The starting design is an antibody Fv modelled against a pyridoxamine 5'-phosphate oxidase family protein from Intrasporangiaceae, where it sits across a helix and the neighbouring strand and loops. All structures and effects on binding here are computed rather than measured, and may be mistaken.

Target sequence: MSVKVELSELGEAMGHHDYAFLVCLGEERPHVLGVRPRLDGDRLLVDRIGSTATRLVGEHRGVTFVFPPREAGDRSLLVDGTVTDIGDGELVVTPEGAVLHRPA

Starting design: VH: EVQLVQSGAEVKKPGASVKVSCKASGYTFTDYAIHWVRQAPGQGLEWIGGIAPRTGLVFYRRKFQGRVTMTADTSTSTVYMELSSLRSEDTAVYYCARLVNKKSFEAYWGQGTLVTVSS VL: DVQVTQSPSSLSASVGDRVTITCRSSESLKDEDGDDLLSWYLHKPGKAPQLLIYEASNRASGVPDRFSGSGSGTDFTLTISSLQPEDFATYYCQQYNIQPSTFGQGTKVEIK

Computed backbone of the complex, before any changes:
């Protein structure tokens, strides 16, 4: 079902995807928003996050990015990480693990 | 009831640092972010940043990034804001506040701390 | 950054007057639920700011009903229906939809 992606190859893996969903832990259900993250060195950056996402990552720093496939049959890229900073609506995430995922 | 009590006024020289405390009471400290807002003489309110005490996550306005440090001590329910490399234009009243959001419709402000930066 | 601009910067009024202050945002303050994340504060020298309105139109607890907020999206209004002596202060709008949270420049309401 899943194939591990080494974090050193994360930039190349992200290059096969157009956008992602950021998934934050919510009170009753996940909070999910569409984002276009960029990789800067060993950090993922997301601009223009809203007040709800800011509050939720303040409660729990763990997040997941879900990059949908461009074509049916291709794999999704899932990236887990920890939020380390927010500045002027820019979310900074340290990646911790990544996988290519195909539906069961 | 809900109270935010700040440390007293400070007089500093340019280039020094100042650390202002904000002690919270009357609510569960880790449930709410604490924000810092300042007002320079003759100016409006300016948001500096904030901290989520549960995780220690900080969110600074870019203008202050590199000069501001916010910390929270959950054992004393106290937030600290330290501003370094002070300039005369940093002279202001500094407020800590618990501000409104989508899950809380109340706001509580500290009494303010005057920081004067003069040569 | 989302800019919020108040108008007027100052005004003079008498007790009993109707006062209107506007706040314009450089982009929509509606969140994903359609709520307008705009608040209004009253601030007097030597005192902490006091929340008047949240989510554009809801009065905060203990705020007299002469204060009302209206507007949506990018254009917002605070109205004081009959100005009282204690209402001479500076008023600020604040957007809290998109980080960094930003305040308007303030509107000083002075006695005529």
């Amino acid at each position: 079902m899943s194939v591990k992606v080494e974090l050193s190859e994360l930039g190349e893996a992200m290059g096969h995807h157009d956008y992602a969903f950021l998934v934050c832990l919510g009170e009753e259900r996940p909070h999910v928003l569409g984002v276009r993250p960029r990789l800067d060195g060993d950090r993922l950056l997301v601009d223009r996050i809203g007040s709800t996402a800011t509050r939720l990552v303040g409660e729990h720093r763990g997040v997941t990015f879900v990059f949908p496939p461009r074509e049916a049959g291709d794999r999704s890229l899932l990236v887990d990480g920890t939020v380390t900073d927010i500045g002027d609506g820019e979310l900074v995430v340290t990646p911790e693990g990544a996988v290519l995922h195909r539906p069961a | 009831e809900v109270q935010l009590v700040q440390s007293g006024a400070e007089v500093k020289k340019p280039g020094a640092s100042v650390k202002v405390s904000c002690k919270a009471s009357g609510y569960t400290f880790t449930d709410y972010a604490i924000h810092w807002v300042r007002q320079a003489p003759g100016q409006g309110l300016e948001w500096i940043g904030g901290i989520a005490p549960r995780t220690g996550l900080v969110f600074y306005r870019r203008k202050f990034q590199g000069r501001v440090t916010m910390t929270a001590d959950t054992s004393t329910s106290t937030v600290y804001m330290e501003l370094s490399s002070l300039r005369s234009e940093d002279t202001a009243v500094y407020y800590c506040a618990r501000l409104v959001n989508k899950k809380s419709f109340e706001a509580y402000w500290g009494q303010g701390t005057l920081v004067t930066v003069s040569s | 950054d989302v800019q919020v601009t108040q108008s007027p910067s100052s005004l003079s009024a008498s007790v009993g007057d109707r006062v209107t202050i506007t706040c314009r945002s450089s982009e929509s303050l509606k969140d994903e639920d359609g709520d307008d994340l705009l608040s209004w504060y009253l601030h007097k020298p030597g005192k902490a700011p006091q929340l008047l309105i949240y989510e554009a139109s809801n009065r905060a607890s203990g705020v007299p009903d002469r204060f009302s907020g209206s507007g949506s999206g990018t254009d917002f209004t605070l109205t004081i229906s009959s100005l009282q002596p204690e209402d001479f202060a500076t008023y600020y709008c604040q957007q809290y939809n998109i980080q960094p949270s930003t305040f308007g420049q303030g509107t000083k309401v002075e006695i005529k």

Numbering is sequential along each chain. Binder residues are marked VH or VL, and all others belong to the target. CDR-H2 lies over the end of the helix, around Gly58, and reaches the strand at Ile86. CDR-H3 meets Arg55, CDR-L3 runs past Ser51 and Thr54, and CDR-L1 contacts Arg48 and His31.

What happens on changing VH leucine 57 to aspartate? Predicted binding is essentially unchanged, and the starting design remains the incumbent, the best so far and the parent of the next mutant. In CDR-H2, the leucine rests against Val57, Gly58, Arg61, Val83, Asp85 and Ile86 of the target. The aspartate makes no consistent contact and the binder adopts a different pose, so the tie does not show that the original site accepts a negative charge.

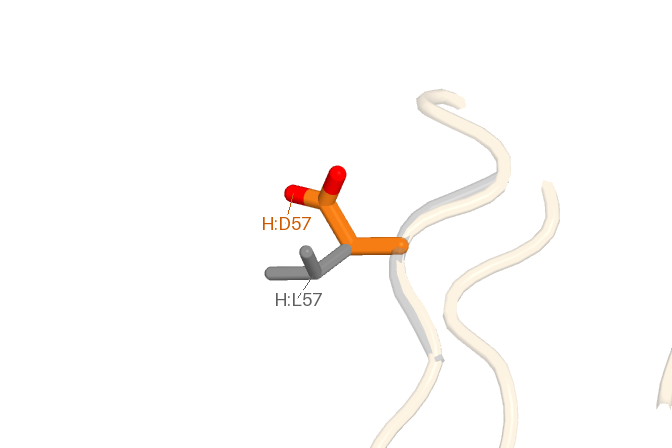
VH leucine 57 to aspartate, with the old binder laid onto the new pose, the old side chain gray and the new one orange; target residues, otherwise blue, are too distant to appear. Here and below, any dashes link polar atoms that lie close in one sampled model; the discussion ignores those that don't recur across predictions.

How does VH lysine 102 to leucine fare? It is predicted to be severely damaging. The lysine, in CDR-H3, only grazes Thr52, yet the mutant cannot be placed reliably on the target. That faint contact does not explain so large a loss.

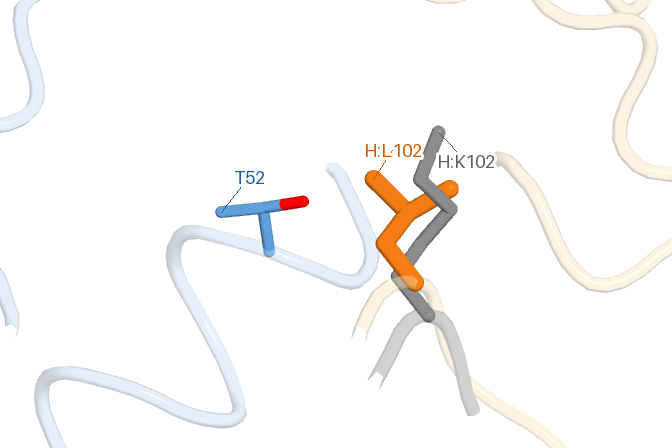
VH lysine 102 to leucine, beside target Thr52.

What about VH threonine 55 to asparagine? This mutant ranks far lower. The CDR-H2 threonine nestles against Gly58, Glu59 and Arg61, hydrogen bonding to the Gly58 backbone and, through its own backbone, to Arg61. With asparagine, no dependable pose emerges. Both residues are polar, but the longer amide probably cannot reproduce the fit of threonine's hydroxyl and methyl groups.

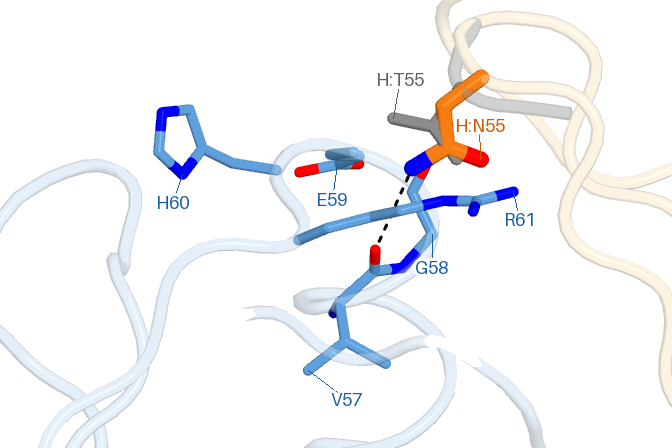
VH threonine 55 to asparagine, with target residues Val57 through Arg61.

What is the effect of VH arginine 54 to phenylalanine? Predicted binding is reduced. This CDR-H2 arginine lies against Glu59 and forms a salt bridge with it, whereas phenylalanine keeps the contact without the charge. A nonpolar ring is plausibly a poorer neighbour for an acidic side chain.

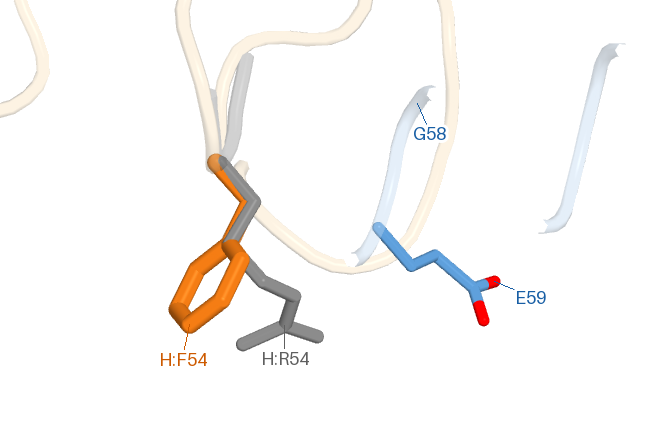
VH arginine 54 to phenylalanine, near target Gly58 and Glu59.

What if VH threonine 55 to asparagine is combined with VH leucine 57 to asparagine? The pair underperforms badly in silico. Threonine's hydrogen bonding at the helix end and leucine's packing between helix and strand give way to an uncertain pose. The mutation at VH position 55 is very damaging alone, so the share of its partner is unknown.

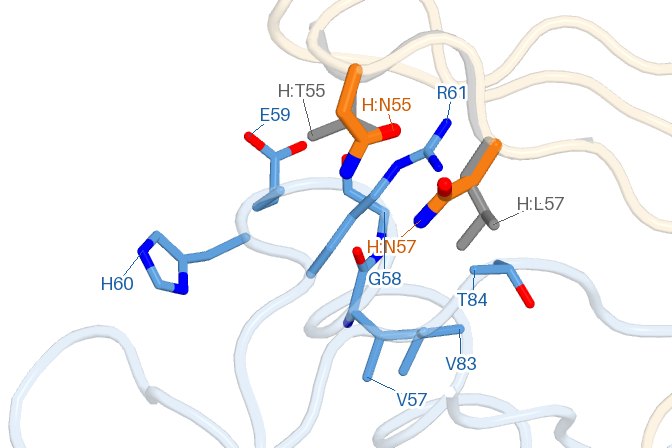
VH threonine 55 and leucine 57, each to asparagine, laid onto the earlier pose near target Gly58, Arg61 and Val83.

How do VH phenylalanine 59 to histidine and VL glutamine 99 to lysine behave together? They are predicted to diminish binding sharply. In the incumbent, the CDR-H2 phenylalanine leans on Ile86 and the CDR-L3 glutamine on Thr54; the mutant has no convincing placement. A more polar ring may suit Ile86 poorly, or the added charge may be hard to accommodate, but the two effects cannot be separated.

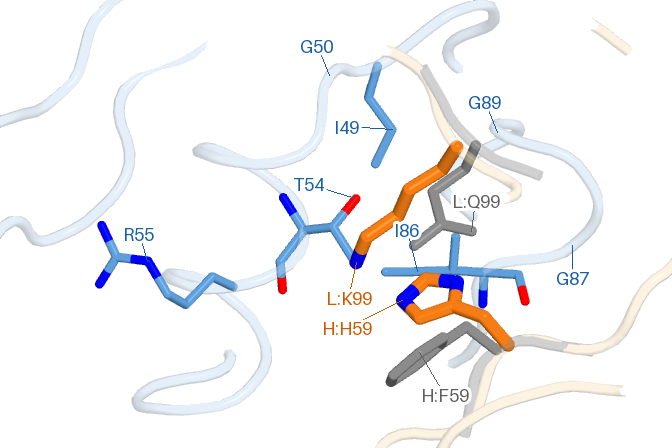
VH phenylalanine 59 to histidine and VL glutamine 99 to lysine, laid onto the earlier pose near target Thr54, Arg55 and Ile86.

What follows from VL isoleucine 98 to leucine? Predicted binding is improved, and this mutant becomes the incumbent. Isoleucine at this CDR-L3 position only brushes Arg48 and Ile49, while leucine settles against Arg48. The two are the same size, so moving the branch farther from the backbone probably gives a better fit along the arginine.

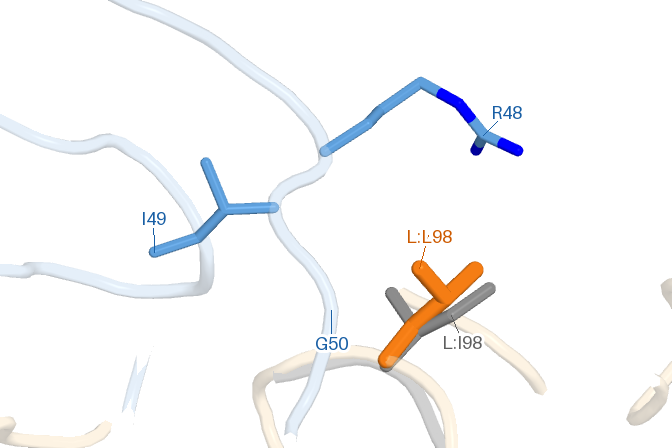
VL isoleucine 98 to leucine, with target Arg48, Ile49 and Gly50.

Where does VH lysine 103 to tryptophan rank? It falls far below the incumbent. The CDR-H3 lysine lies against Arg55 despite their shared positive charge, and with tryptophan the pose becomes unreliable. A slender, flexible chain may fit where a rigid double ring cannot.

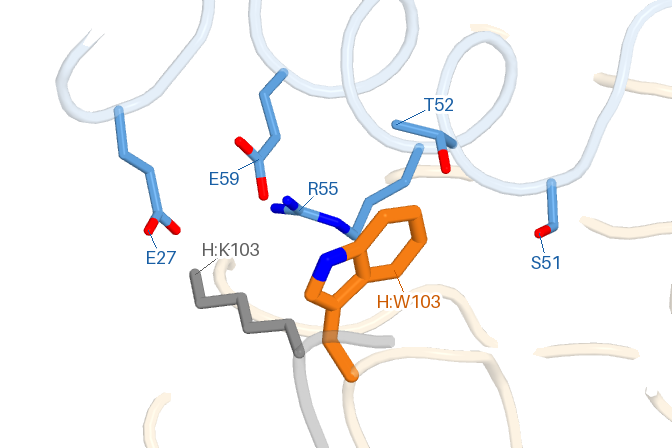
VH lysine 103 to tryptophan, among target Glu27, Ser51, Thr52, Arg55 and Glu59.

What comes of pairing VH arginine 54 to lysine with VL asparagine 97 to threonine? The combination is predicted to be advantageous, and both mutations are carried forward. The lysine still touches Glu59, though without arginine's salt bridge. In CDR-L3, the threonine keeps the same backbone-to-backbone hydrogen bond with Ser51. These contacts do not explain the gain, and neither mutation can be credited alone, but the salt bridge is evidently dispensable in this combination.

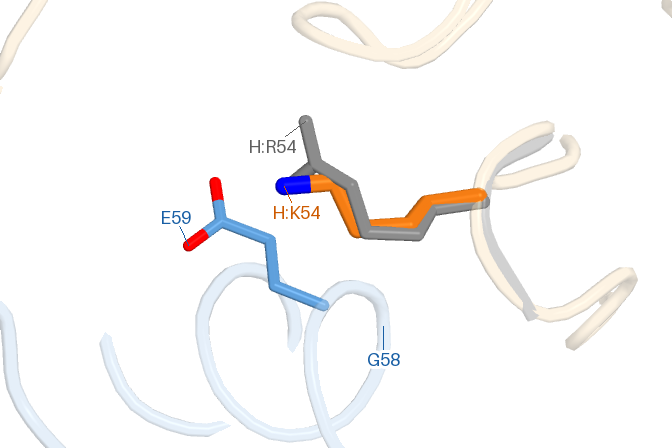
VH arginine 54 to lysine, near target Gly58 and Glu59.

How does the design respond to VH leucine 57 to tyrosine? Predicted binding is greatly reduced. The incumbent's leucine fits among target Val57, Gly58, Arg61, Val83 and Ile86, and the mutant finds no trustworthy pose. The long aromatic side chain is probably too bulky for this space.

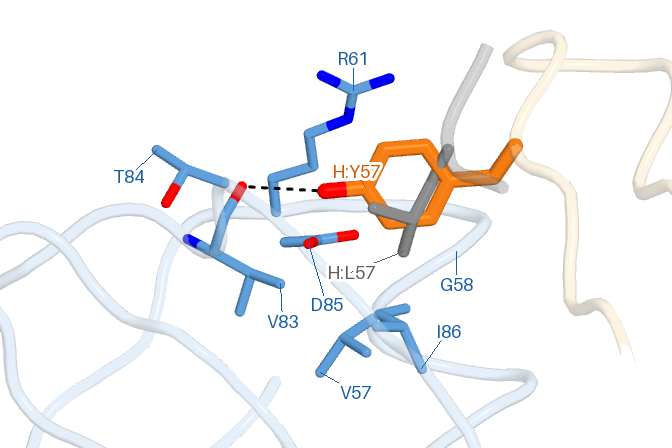
VH leucine 57 to tyrosine, with target Val57, Gly58, Arg61 and Val83 through Ile86.

What does VL glutamate 27 to glutamine do? The mutant ranks lower. In CDR-L1, a salt bridge with Arg48 becomes a hydrogen bond to the same residue. Since the two side chains are nearly identical in shape, the missing negative charge is the likely cause.

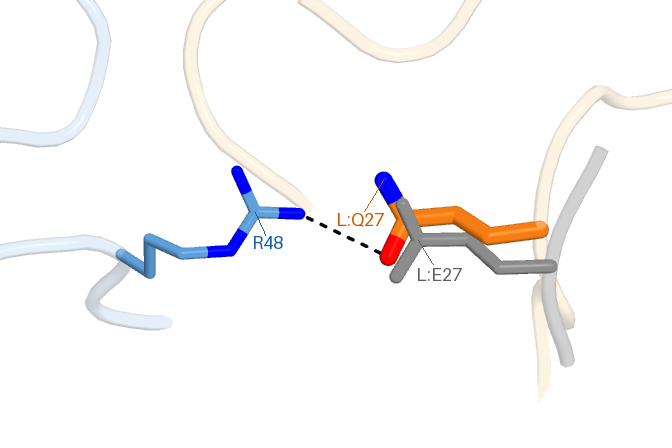
VL glutamate 27 to glutamine, beside target Arg48.

And VH valine 58 to leucine? This mutation is predicted to boost binding strongly and joins the incumbent. The CDR-H2 valine has only glancing contact with Asp85 and Ile86, whereas the leucine forms a backbone-to-backbone hydrogen bond with Ile86. Nearby, framework VH Tyr60 gains its own backbone bond to Ile86 and packs against Asp85 and Ile86. In exchange, VH Leu57 loses touch with Ile86, and VH Asn101 with Arg55. The benefit seems indirect: leucine may let this stretch of backbone pair with the edge of the target strand.

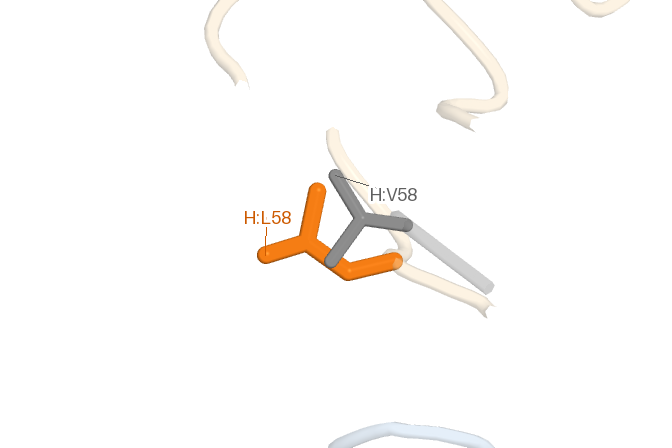
VH valine 58 to leucine, with no target residue close enough to be drawn.

What is the result of VH leucine 57 to arginine? It underperforms by a wide margin in silico. The leucine now contacts target Val57, Gly58, Arg61 and Asp85, and its replacement leaves the pose unresolved. Although Asp85 offers an opposite charge, a long, charged side chain probably fits poorly beside target Val57 and Arg61.

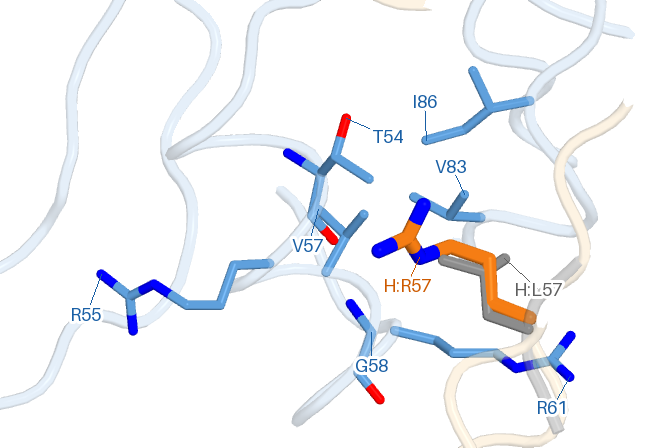
VH leucine 57 to arginine, laid onto the earlier pose near target Val57, Gly58, Arg61 and Ile86.

How does VL leucine 98 to phenylalanine compare with the incumbent? It ranks lower. Leucine's packing against Arg48 gives way to marginal contact with Arg48 through Ser51. Elsewhere, VL Gln99 leaves Thr54 for Ile86 and a backbone bond with Gly89, VH Asn101 regains Arg55, and VL Glu32 loses a hydrogen bond to His31. The ring appears to shift the surrounding interface without seating well itself.

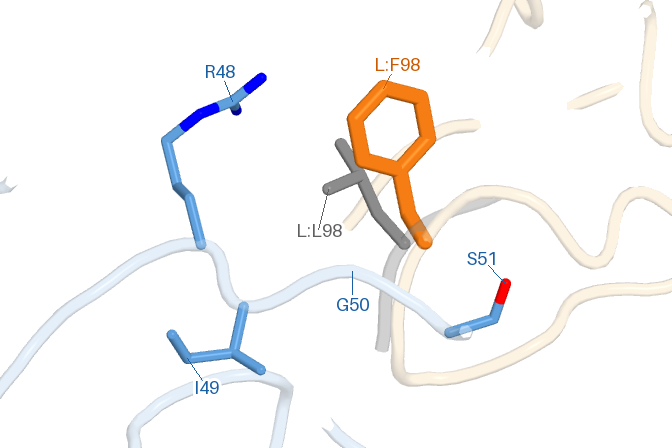
VL leucine 98 to phenylalanine, with target Arg48 through Ser51.

What does VH leucine 57 to aspartate do in the present incumbent? This time it is predicted to be highly damaging. Leucine's contacts with target Val57, Gly58, Arg61 and Asp85 are given up, and no credible pose remains. A short carboxylate would offer less nonpolar surface and could repel Asp85. The earlier tie comes with a different pose and a lower-ranking parent, so both results are consistent with this site disfavouring aspartate.

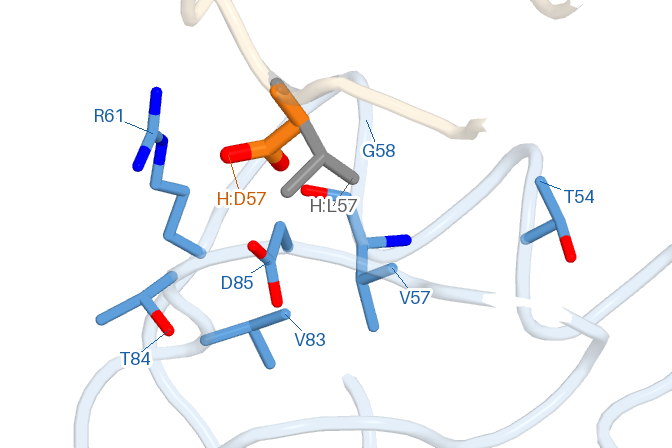
VH leucine 57 to aspartate, laid onto the earlier pose near target Val57, Gly58, Arg61 and Asp85.

What happens with VL leucine 98 to valine? Predicted binding is reduced. Where leucine rests on Arg48, valine merely skims Arg48, Ile49 and Gly50, and VH Arg62 also loses its packing against Glu90. Like isoleucine, valine branches close to the backbone, and it probably lacks the reach to lie along the arginine.

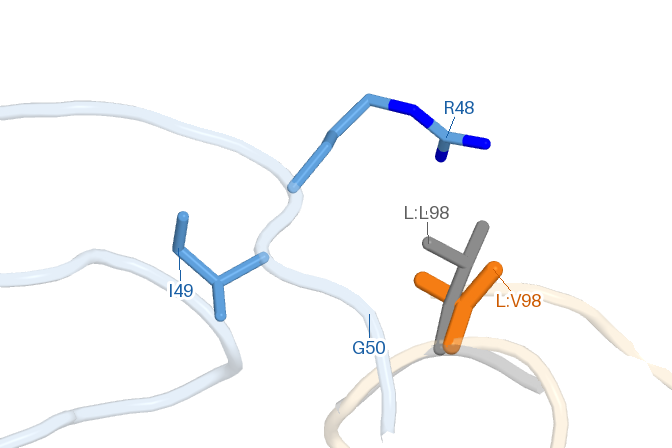
VL leucine 98 to valine, with target Arg48, Ile49 and Gly50.

The best design overall carries VH arginine 54 to lysine, VH valine 58 to leucine, VL asparagine 97 to threonine and VL isoleucine 98 to leucine. It ranks far higher than the start, and its interface is predicted with confidence.

Final design: VH: EVQLVQSGAEVKKPGASVKVSCKASGYTFTDYAIHWVRQAPGQGLEWIGGIAPKTGLLFYRRKFQGRVTMTADTSTSTVYMELSSLRSEDTAVYYCARLVNKKSFEAYWGQGTLVTVSS VL: DVQVTQSPSSLSASVGDRVTITCRSSESLKDEDGDDLLSWYLHKPGKAPQLLIYEASNRASGVPDRFSGSGSGTDFTLTISSLQPEDFATYYCQQYTLQPSTFGQGTKVEIK

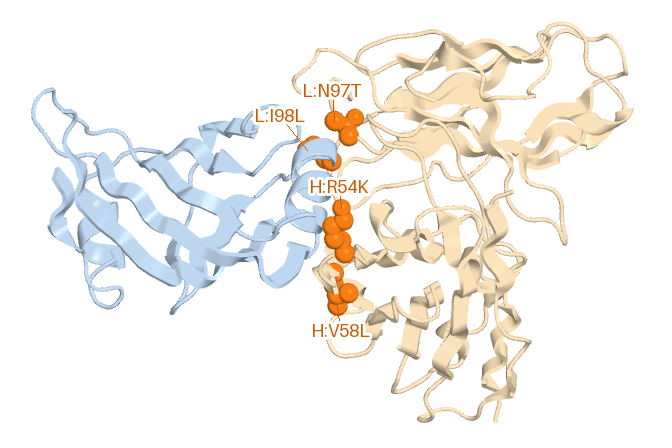
The whole final complex, with the target pale blue, the binder pale orange and the side chains that differ from the start as orange spheres.

Against this target, the predictions favour a CDR-H2 that fits closely at the helix end and pairs its backbone with the strand at Ile86. That means a small hydrogen-bonding threonine at VH 55, a nonpolar leucine at VH 57, and leucine at VH 58, accompanied by the backbone bonds of VH Tyr60. Beside Glu59, a positive residue at VH 54 appears preferable to an aromatic one. Target Arg48 is best served by both a negative charge at VL 27 and leucine's shape at VL 98, while VL 97 holds Ser51 through its backbone.

The predictions argue against asparagine at VH 55, charged or bulky replacements at VH 57 in this pose, neutralising VL Glu27, and isoleucine, valine or phenylalanine at VL 98. They also favour keeping VH Lys102 and VH Lys103 over the hydrophobic replacements tried, and retaining VH Phe59 and VL Gln99, although those two are tested only as a pair.